Changing a nanobody's contacts on a bacterial UDP-2,3-diacylglucosamine hydrolase

The target is UDP-2,3-diacylglucosamine hydrolase from a member of the Betaproteobacteria, an enzyme of the pathway that makes lipid A, the membrane anchor of lipopolysaccharide. The chain modelled here may be only one domain of it.

Target sequence: MLTIAGTARFISDLHLRAERPDLTARFAAFLADTAAAKIEALFILGDLFEYWIGDDDLADPFNAQVCKLLRDLADRGTRIYFIAGNRDFLIGGTFAAAAGMRLLSDVETVGAGGTATLLMHGDTVCTDDIPYQEFRRMVRSPDWQRTFLARPLAERRAEVENLRRRSAEAMQGKTAAIMDANNASIREALTAHGCTRLIHGHTHRPGHEVIQLASGNAERWVLSDWDTGRGDALEIDAAGIRRIDLSA

The binder is a nanobody, a single antibody domain that reaches its target mainly through three loops, CDR1, CDR2 and CDR3. Residues in both chains are numbered sequentially along the sequences shown.

Starting nanobody: EVQLLESGGGLVQPGGSLRLSCAASGRTLSDANMGWFRQAPGKGREFVATIFWPNGRAYYGDSVKGRFTISRDNSKNTAYLQMNSLRAEDTAVYYCAARFFPFGPFYDPELYYYWGQGTQVTVSS

Computed backbone of the complex, before any changes:
């Protein structure tokens, strides 16, 4: 189990893209504050990017900009950890090395503030959506990913650009929280990993709740997505866990 | 550029069958997720069926499950929708759609960029 002796921070669902320089500026400011506060570890729980189509896209100026922001933080001594989300699960070792971050499994246990804390993006516990779970398993398979990544980069880029143009034309908040987390699946994951705290994103419904397990109480903390008037981080140290408001 | 062309629509009596075709040009469909959607007058687009690449697994909307079958013939760069036991409520314009990237649910029409022009299916006695 990974253990953080000092302070750890957690973010997710930034959905960074070139069309939203305001979100990129917020990210840069958050990373500068993280470095100034001498935070030991930053955990990114997926969907850092709106879409990631493969590490051979790192030369894109926007992707390089984000990579440099992370590298600069890592060079100042913060350990950076990444769990893939449903938008950026194609991030691989080339980007991770360039950014100075370590790729984690889809479900990870960390000791933080003396509490065993379960980390995930959150889509794996949306088990009521059986078709999504089947689709997720397919696109997370090595065989599928190898074939997709073998497509010419220009073709993969064209697909994303087409969707971005379509979304920009629609602009009416079509990207809502897609699926609810399943409470039984959450309890099972906490119990199976021996954790009394869960931190995840994905649902775009930030909050905190107490969960009753057979073994005692646990807590669930949900990170916000980043958008106009929305955004947060969680911070854990020896004094406990708290939410940092990044909505401004 | 990818173009999708539906054919096979028409008028059919309740209980009848139709087979829709979606011929693609400009790119092979062998690495696409293919979907069929339908739109009845005054309603939004309804998910009908999808076939996943590469494993060929199909998924169906609840209203058509057991009656419709999606398939593909990669040698003809064509997807098919076999519609059996047709009902009046199946009356709609049927659209073929394709996407080549892995993000988001396959039943969300907003996540498909390539669309055919649609073919009318009318189920009437």
């Amino acid at each position: 189990m990974l253990t953080i002796a000092g302070t750890a921070r957690f973010i997710s669902d930034l959905h960074l893209r070139a069309e939203r320089p305001d979100l990129t500026a917020r990210f840069a400011a958050f990373l500068a504050d993280t470095a100034a506060a001498k935070i030991e570890a930053l955990f990114i729980l997926g969907d850092l990017f709106e879409y990631w189509i493969g590490d051979d896209d790192l030369a894109d100026p926007f992707n390089a900009q984000v990579c440099k922001l992370l590298r600069d933080l890592a060079d100042r001594g913060t350990r950076i950890y990444f769990i893939a989300g449903n938008r950026d699960f194609l991030i691989g070792g080339t980007f991770a090395a360039a950014a100075g971050m370590r790729l984690l499994s889809d479900v990870e246990t960390v000791g933080a503030g003396g509490t065993a804390t379960l980390l995930m993006h959150g889509d794996t516990v949306c088990t009521d959506d059986i078709p999504y779970q089947e689709f997720r398993r397919m696109v997370r398979s090595p065989d599928w990913q190898r074939t997709f990544l073998a497509r010419p980069l220009a073709e993969r880029r064209a697909e994303v650009e087409n969707l971005r143009r379509r979304s920009a034309e629609a602009m009416q908040g079509k990207t809502a929280a897609i699926m609810d987390a399943n409470n039984a699946s959450i309890r099972e994951a906490l119990t199976a990993h021996g954790c009394t705290r869960l931190i995840h994103g994905h649902t775009h419904r930030p909050g905190h709740e107490v969960i009753q397990l057979a073994s005692g109480n646990a807590e669930r903390w949900v990170l916000s997505d980043w958008d106009t008037g929305r955004g947060d981080a969680l911070e854990i140290d020896a004094a406990g866990i708290r939410r940092i408001d990044l909505s401004a | 550029e990818v173009q999708l062309l539906e054919s096979g629509g028409g008028l059919v009596q309740p209980g009848g069958s139709l087979r829709l075709s979606c011929a693609a040009s400009g790119r092979t469909l062998s690495d696409a997720n293919m979907g069929w959607f339908r739109q009845a007058p005054g309603k939004g687009r309804e998910f009908v069926a999808t076939i996943f690449w590469p494993n060929g697994r199909a998924y169906y909307g609840d209203s058509v499950k057991g009656r419709f079958t999606i398939s593909r013939d990669n040698s003809k760069n064509t997807a098919y929708l076999q519609m059996n036991s047709l009902r009046a409520e199946d009356t709609a314009v049927y659209y073929c759609a394709a996407r080549f990237f892995p993000f988001g649910p396959f039943y969300d029409p907003e996540l498909y960029y390539y669309w055919g022009q649609g073919t009318q299916v009318t189920v009437s006695s």

The site is built mostly from helices, with some neighboring loops. Its nonpolar and aromatic part includes the target's Phe89, Phe135, Met138, Val139, Trp144, Phe148 and Leu163. Around this lie charged residues: Asp129, Glu134, Glu155 and Glu159 on the acidic side, Arg87, Arg151 and Arg166 on the basic side. In the starting model, the binder's CDR3 supplied most of the contacts. Pro102 and Phe103 sat among nonpolar target residues, while CDR2 placed Phe52 against Phe135 and Met138 and paired Arg57 with Glu134.

The structures are computer predictions, and the binding outcomes were judged from those modelled interfaces, not measured. Whether any of these nanobodies really binds is unknown.

The first variant had glycine in place of Phe101 in CDR3. The phenylalanine had packed against the target's Phe148, Glu159 and Leu163. Despite the loss of that ring, the variant was predicted to bind more tightly than the starting design, and it became the template. Gly101 kept only a slight contact with Phe148, and the binder's Tyr114 lost both its hydrogen bond to Glu159 and its packing there. The listed contacts therefore do not explain the gain; a more flexible loop at glycine is one possibility.

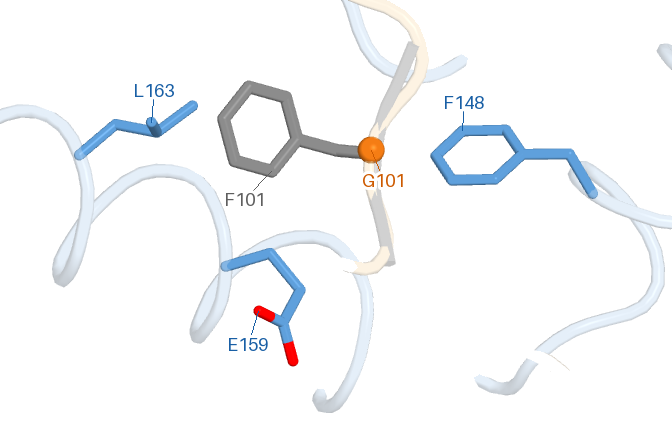
Glycine in place of Phe101, with the old side chain in gray, the new residue in orange and the target's Phe148, Glu159 and Leu163 in blue. These views use one predicted model apiece and draw its polar contacts as dashes; the discussion ignores those that don't recur across predictions.

The next variant put glycine in place of Asp31 in CDR1, where the aspartate had formed a salt bridge with the target's Arg151. Predicted affinity fell, and the template stayed as it was. Gly31 made only a faint contact with Thr147. Elsewhere, the binder's Phe52 exchanged Phe135 for Trp144, Trp53 lost Thr147, and Glu110 and Tyr113 gained contacts with Arg166. The likely reason is that glycine offered neither a charge for Arg151 nor a side chain to replace it.

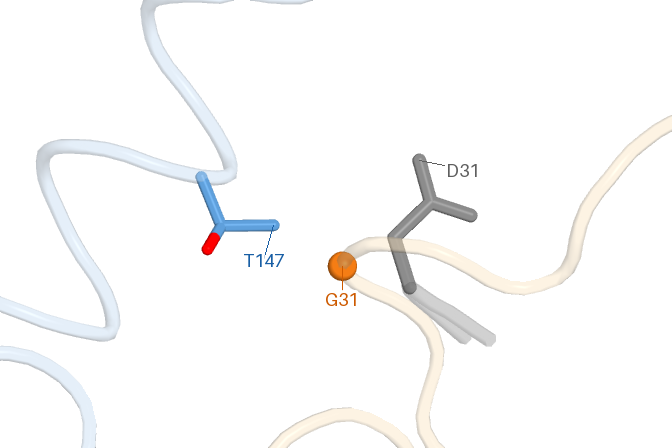
Glycine in place of Asp31, with the old binder laid onto the new pose and the target's Thr147 drawn.

In CDR3, isoleucine was then tried in place of Glu110, which had only grazed the target's Arg166 and Ala170. The prediction was about level with the template, which was kept. Ile110 packed against both residues, so contact increased without a clear benefit. Perhaps the added nonpolar contact was offset by the loss of a negative charge near an arginine.

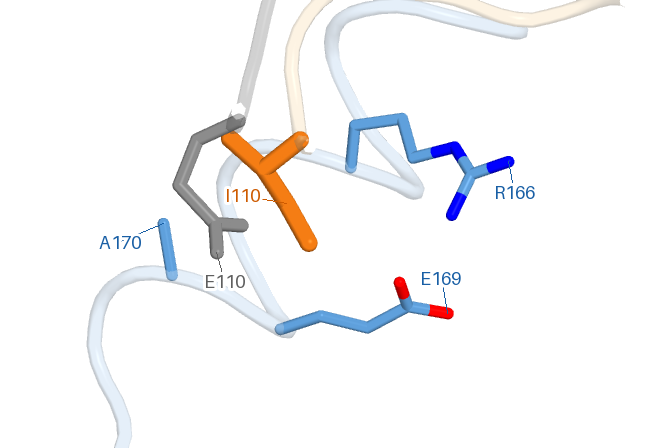
Isoleucine in place of Glu110, with the target's Arg166, Glu169 and Ala170.

Attention moved to CDR2, with phenylalanine in place of Pro54. The proline had made marginal contact with the target's Trp144. This variant was predicted to bind far more tightly and became the new template. Phe54 packed against Met138, Asp143 and Trp144, and the binder's Glu110 gained salt bridges with Arg166 and Lys174. A large aromatic side chain probably suited this spot because it could cover nonpolar surface on Met138 and Trp144 that proline had left largely untouched.

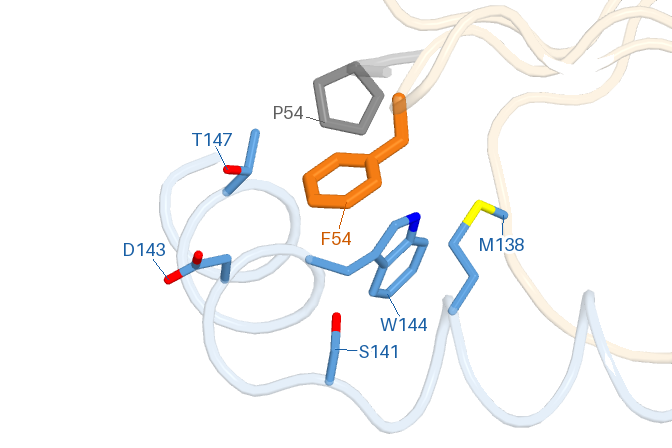
Phenylalanine in place of Pro54, with the target's Met138, Ser141, Asp143, Trp144 and Thr147.

One position along, isoleucine was placed where Asn55 had been. The asparagine had barely met the target's Met138. The variant was predicted to bind more weakly, so the template did not change. Ile55 did pack against Met138, but other contacts shifted: the binder's Arg27 lost its salt bridge with Glu155, Asp31 lost a backbone hydrogen bond to Arg151, and Trp53 came away from Trp144. The local nonpolar gain may not have paid for these polar losses.

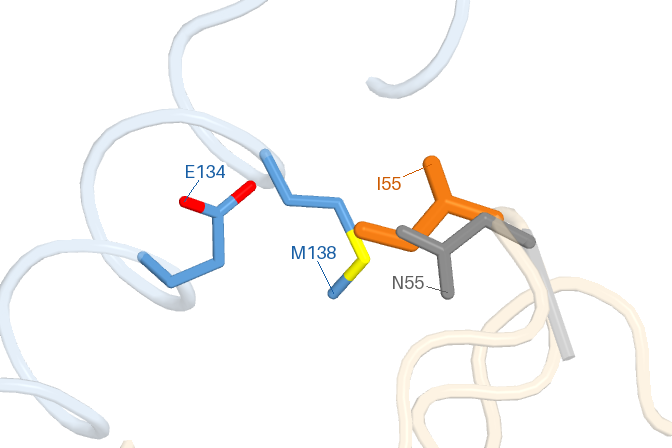
Isoleucine in place of Asn55, with the target's Glu134 and Met138.

Three changes came together in the following variant: glutamine in place of Arg27 in CDR1, glycine in place of Phe52 in CDR2, and leucine in place of Tyr112 in CDR3. Arg27 had lain near the like-charged Arg151 while forming a salt bridge with Glu155. Phe52 had packed on Phe135 and Met138, and the backbone of Tyr112 had hydrogen-bonded to Arg166. Predicted affinity fell sharply, and the template was retained. The model gave no reliable placement on the target, so there are no new contacts to interpret. Losing a positive charge and an aromatic ring may have contributed, but the three effects cannot be separated.

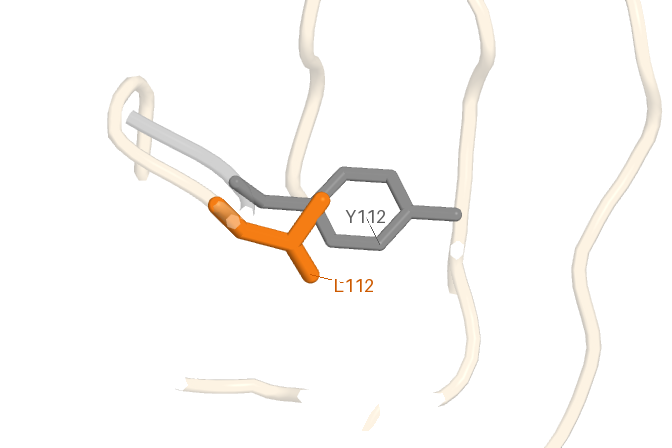
Leucine in place of Tyr112, with no target residue close enough to be drawn.

Serine in place of Pro105 came next, in a part of CDR3 where the proline had only brushed the target's Tyr132. The variant was predicted to bind about as well as the template, which remained in use. Ser105 had no consistent contact with the target. The model also lost Gly101's backbone hydrogen bond to Glu159, Tyr107's packing on Asp129 and Glu110's salt bridge with Lys174. Why these losses carried no visible penalty is not clear from the contacts.

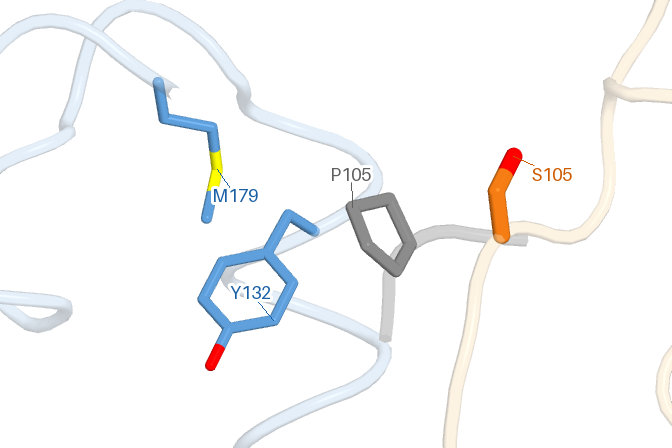
Serine in place of Pro105, with the target's Tyr132 and Met179.

Another triple variant carried tyrosine in place of Phe52, phenylalanine in place of Pro102 and aspartate in place of Tyr107. In the template, Phe52 lay against Phe135 and Met138; Pro102 packed among Phe89, Val139, Trp144 and Phe148; and Tyr107 both hydrogen-bonded to and packed on Asp129. The variant was predicted to bind far more weakly, and the template was unchanged. Again the pose was too uncertain to yield contacts. An aspartate facing Asp129 would bring like charges together, but this variant cannot show which change did the damage.

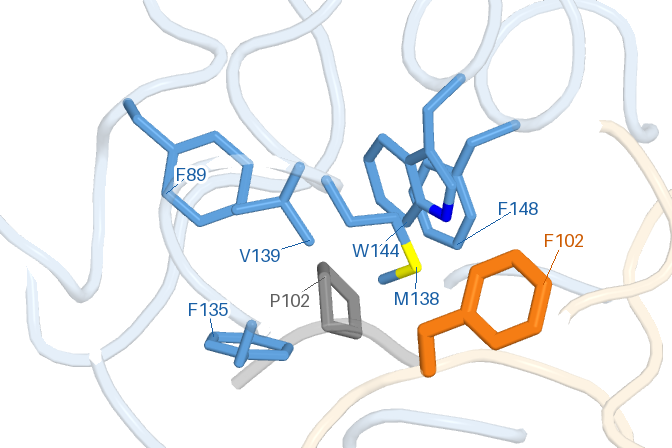
Phenylalanine in place of Pro102, with the target's Phe89, Phe135, Met138, Val139, Trp144 and Phe148.

Isoleucine in place of Leu111 was a much milder change in CDR3. The leucine had touched the target's Leu163 only lightly. No real difference in predicted affinity followed, and the template stood. Ile111 made the same slight contact, as might be expected from two nonpolar side chains of equal size at the edge of the interface.

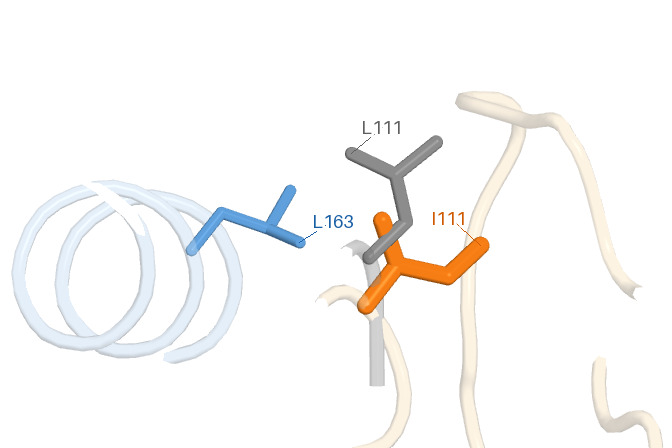
Isoleucine in place of Leu111, with the target's Leu163.

Pro102 was then changed alone, to isoleucine. The proline still packed against the target's Phe89, Val139, Trp144 and Phe148. The variant was predicted to bind far more weakly, leaving the template in place, and the modelled pose was not dependable. Since isoleucine is also nonpolar, greasy character alone does not seem to be enough here. Proline's compact, rigid shape may matter.

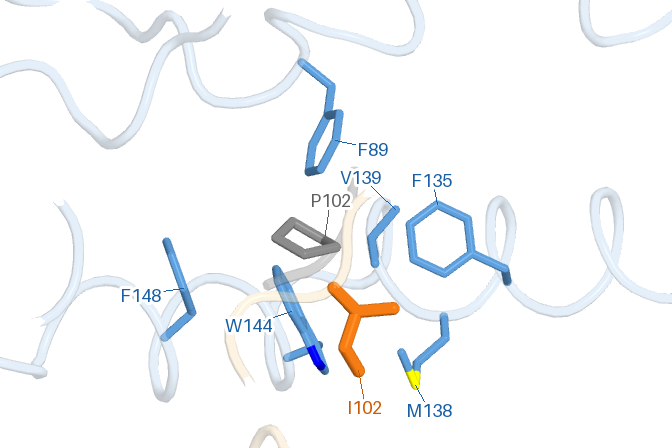
Isoleucine in place of Pro102, with the target's Phe89, Phe135, Met138, Val139, Trp144 and Phe148.

The next variant combined threonine in place of Asp31, threonine in place of Asn33, both in CDR1, and tryptophan in place of Phe103 in CDR3. Asp31 had contacted Arg151 through a salt bridge, packing and a backbone hydrogen bond. Asn33 had only skimmed Phe135, whereas Phe103 had packed on Tyr51, Ile53, Arg87 and Phe89. Together the changes were predicted to give tighter binding, and this variant became the template. Thr31 now packed on Trp144, Thr147 and Phe148, while Thr33 kept the same light touch on Phe135. Trp103 packed on Tyr51, Ile53, Arg87, Phe148, Val160 and Leu163, and its side chain hydrogen-bonded to the backbone of Trp52 and Arg87. In exchange, the binder's Arg27 lost its salt bridge with Glu155, and Trp53 lost its packing on Trp144 and Thr147. Tryptophan's larger ring system, with a polar group of its own, plausibly helped, but the changes were never tested apart.

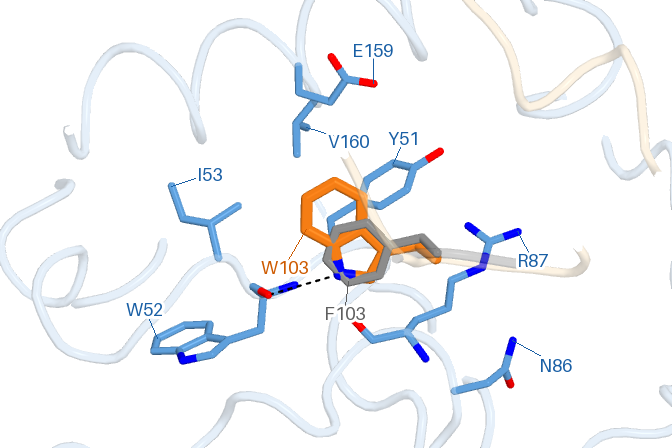
Tryptophan in place of Phe103, with the target's Tyr51, Trp52, Ile53, Asn86, Arg87, Glu159 and Val160.

Alanine replaced Tyr113 in the variant that followed. The tyrosine, near the end of CDR3, had packed against the target's Asn162. Predicted affinity rose again, and the alanine variant became the template. Ala113 packed on Glu159 and Leu163, the binder's Tyr114 packed on Glu159, and Trp115 reached Arg166. Trp103 now used its backbone to hydrogen-bond to Arg87, in place of its side-chain bond to that residue's backbone. Phe100 lost a backbone hydrogen bond to Arg151, and Pro102 lost Phe148. A smaller side chain may have let this stretch settle closer to the helix.

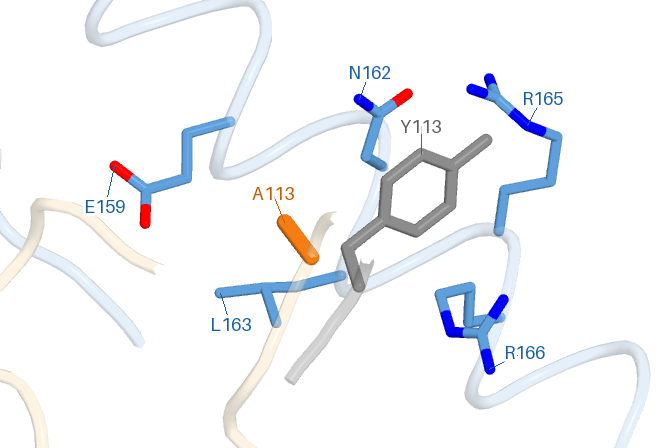
Alanine in place of Tyr113, with the target's Glu159, Asn162, Leu163, Arg165 and Arg166.

Tyrosine was next tried in place of Phe100. In the template this CDR3 phenylalanine packed on the target's Arg151 and Glu159, and its backbone hydrogen-bonded to Glu159. The variant was predicted to bind about equally well, so the template was kept. Tyr100 packed on Phe148 and Arg151 and preserved the backbone bond. The added hydroxyl brought no evident advantage, perhaps because the aromatic ring already did most of what the side chain could do.

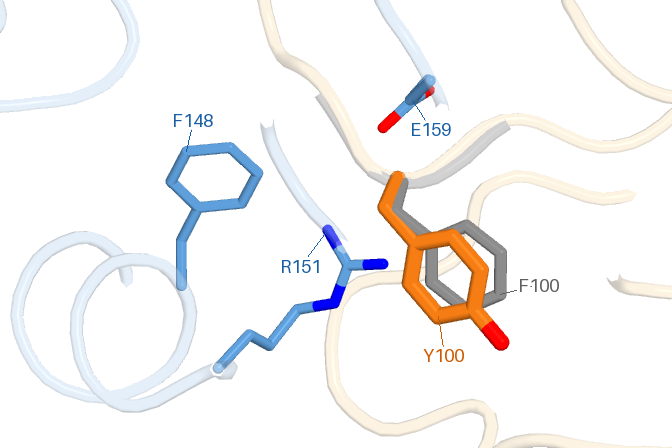
Tyrosine in place of Phe100, with the target's Phe148, Arg151 and Glu159.

The same phenylalanine, with the same contacts, was also replaced by histidine. Once more predicted affinity was essentially level, and the template did not move. His100 packed on Phe148 and Arg151 and kept the backbone hydrogen bond to Glu159, while the binder's Pro102 regained Phe148. The position seems to tolerate different aromatic rings.

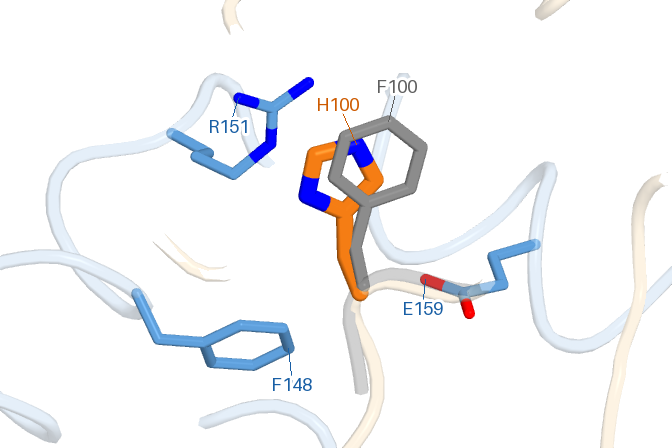
Histidine in place of Phe100, with the target's Phe148, Arg151 and Glu159.

Aspartate then took the place of Pro105, which in this template packed on the target's Tyr132. The variant was predicted to bind more weakly, and the template was retained. Asp105 still packed on Tyr132. Pro102 gained Leu90 and Phe148, and Gly104 gained a backbone-to-backbone hydrogen bond with Asn86, but Trp103 lost its backbone bond to Arg87. The contacts leave the result only partly explained; a charged group against an aromatic ring may be a poor exchange for proline.

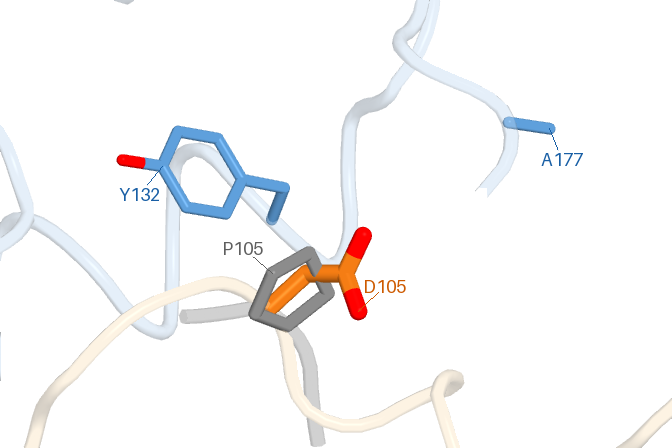
Aspartate in place of Pro105, with the target's Tyr132 and Ala177.

Histidine in place of Phe106 tested a CDR3 residue that had packed on the target's Pro131 and Phe135. It was predicted to match the template closely, and the template stayed. His106 kept Pro131 but not Phe135, while Trp103 gained a backbone hydrogen bond to Asn86. That new bond may have balanced the lost packing.

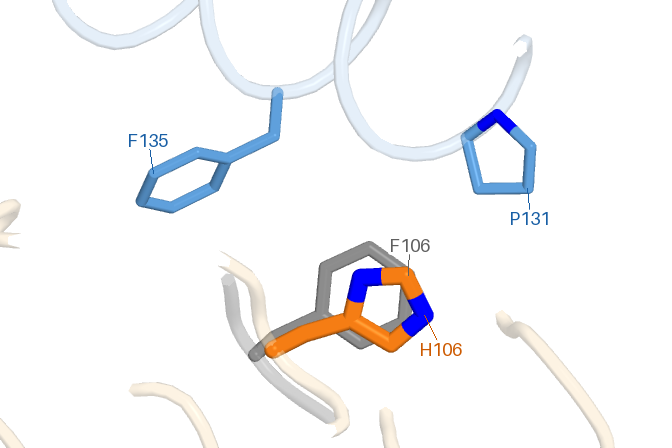
Histidine in place of Phe106, with the target's Pro131 and Phe135.

Another variant returned to Pro102, this time with glutamate in its place. The proline was packed on the target's Phe89, Val139 and Trp144. Predicted affinity dropped steeply, the template was kept, and the model offered no trustworthy pose. Placing a negative charge among such nonpolar residues is a likely cause.

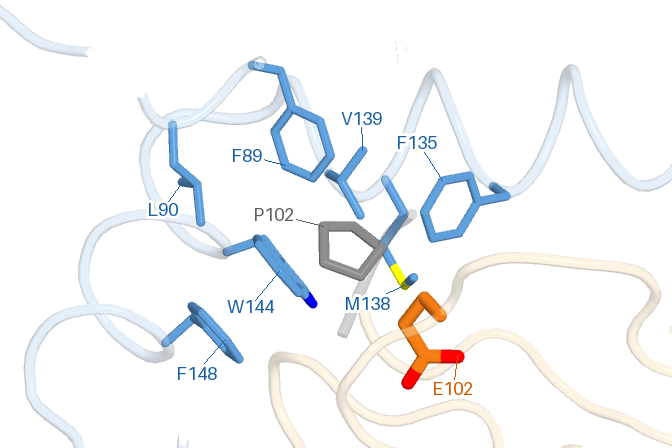
Glutamate in place of Pro102, with the target's Phe89, Leu90, Phe135, Met138, Val139, Trp144 and Phe148.

The best design overall was therefore the variant with alanine at position 113, which also carried Gly101, Phe54, Thr31, Thr33 and Trp103. It was predicted to bind far more tightly than the starting nanobody.

Best nanobody: EVQLLESGGGLVQPGGSLRLSCAASGRTLSTATMGWFRQAPGKGREFVATIFWFNGRAYYGDSVKGRFTISRDNSKNTAYLQMNSLRAEDTAVYYCAARFGPWGPFYDPELYAYWGQGTQVTVSS

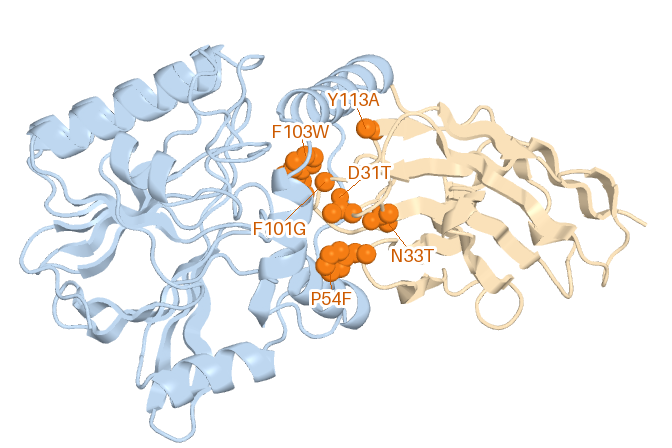
The whole complex, with the target in pale blue, the binder in pale orange and the side chains that differ from the start shown as orange spheres.

Taken together, the predictions favor a binder that fills the nonpolar center of this site with well-shaped side chains and keeps polar contacts around it. Position 102 was the least forgiving: proline is favored against Phe89, Val139 and Trp144, and both isoleucine and glutamate, each tried alone, were predicted to be severely damaging. At position 54, a large aromatic residue is favored over proline, to cover Met138 and Trp144. Tryptophan at 103 looks promising beside Tyr51, Ile53 and Arg87, though its share of the gain is unproven because it arrived with two threonines.

Small residues are favored at 101 and 113, where glycine and alanine each improved on an aromatic side chain. At 31, glycine is best avoided; aspartate can pair with Arg151, and threonine was accepted as part of a successful combination. Position 100 takes phenylalanine, tyrosine or histidine about equally well, and 106 takes phenylalanine or histidine. Position 105 tolerated serine but not aspartate, so a negative charge is best kept away from there. Isoleucine at 55 is also disfavored, even though it added contact. Phe52, Arg57 and Tyr107 are sensible to keep for their contacts with Phe135 and Met138, Glu134, and Asp129 respectively, but none was tested alone. The broader lesson is that more contact did not reliably mean tighter predicted binding: the shape and charge of a side chain, and its effect on neighboring contacts, mattered too.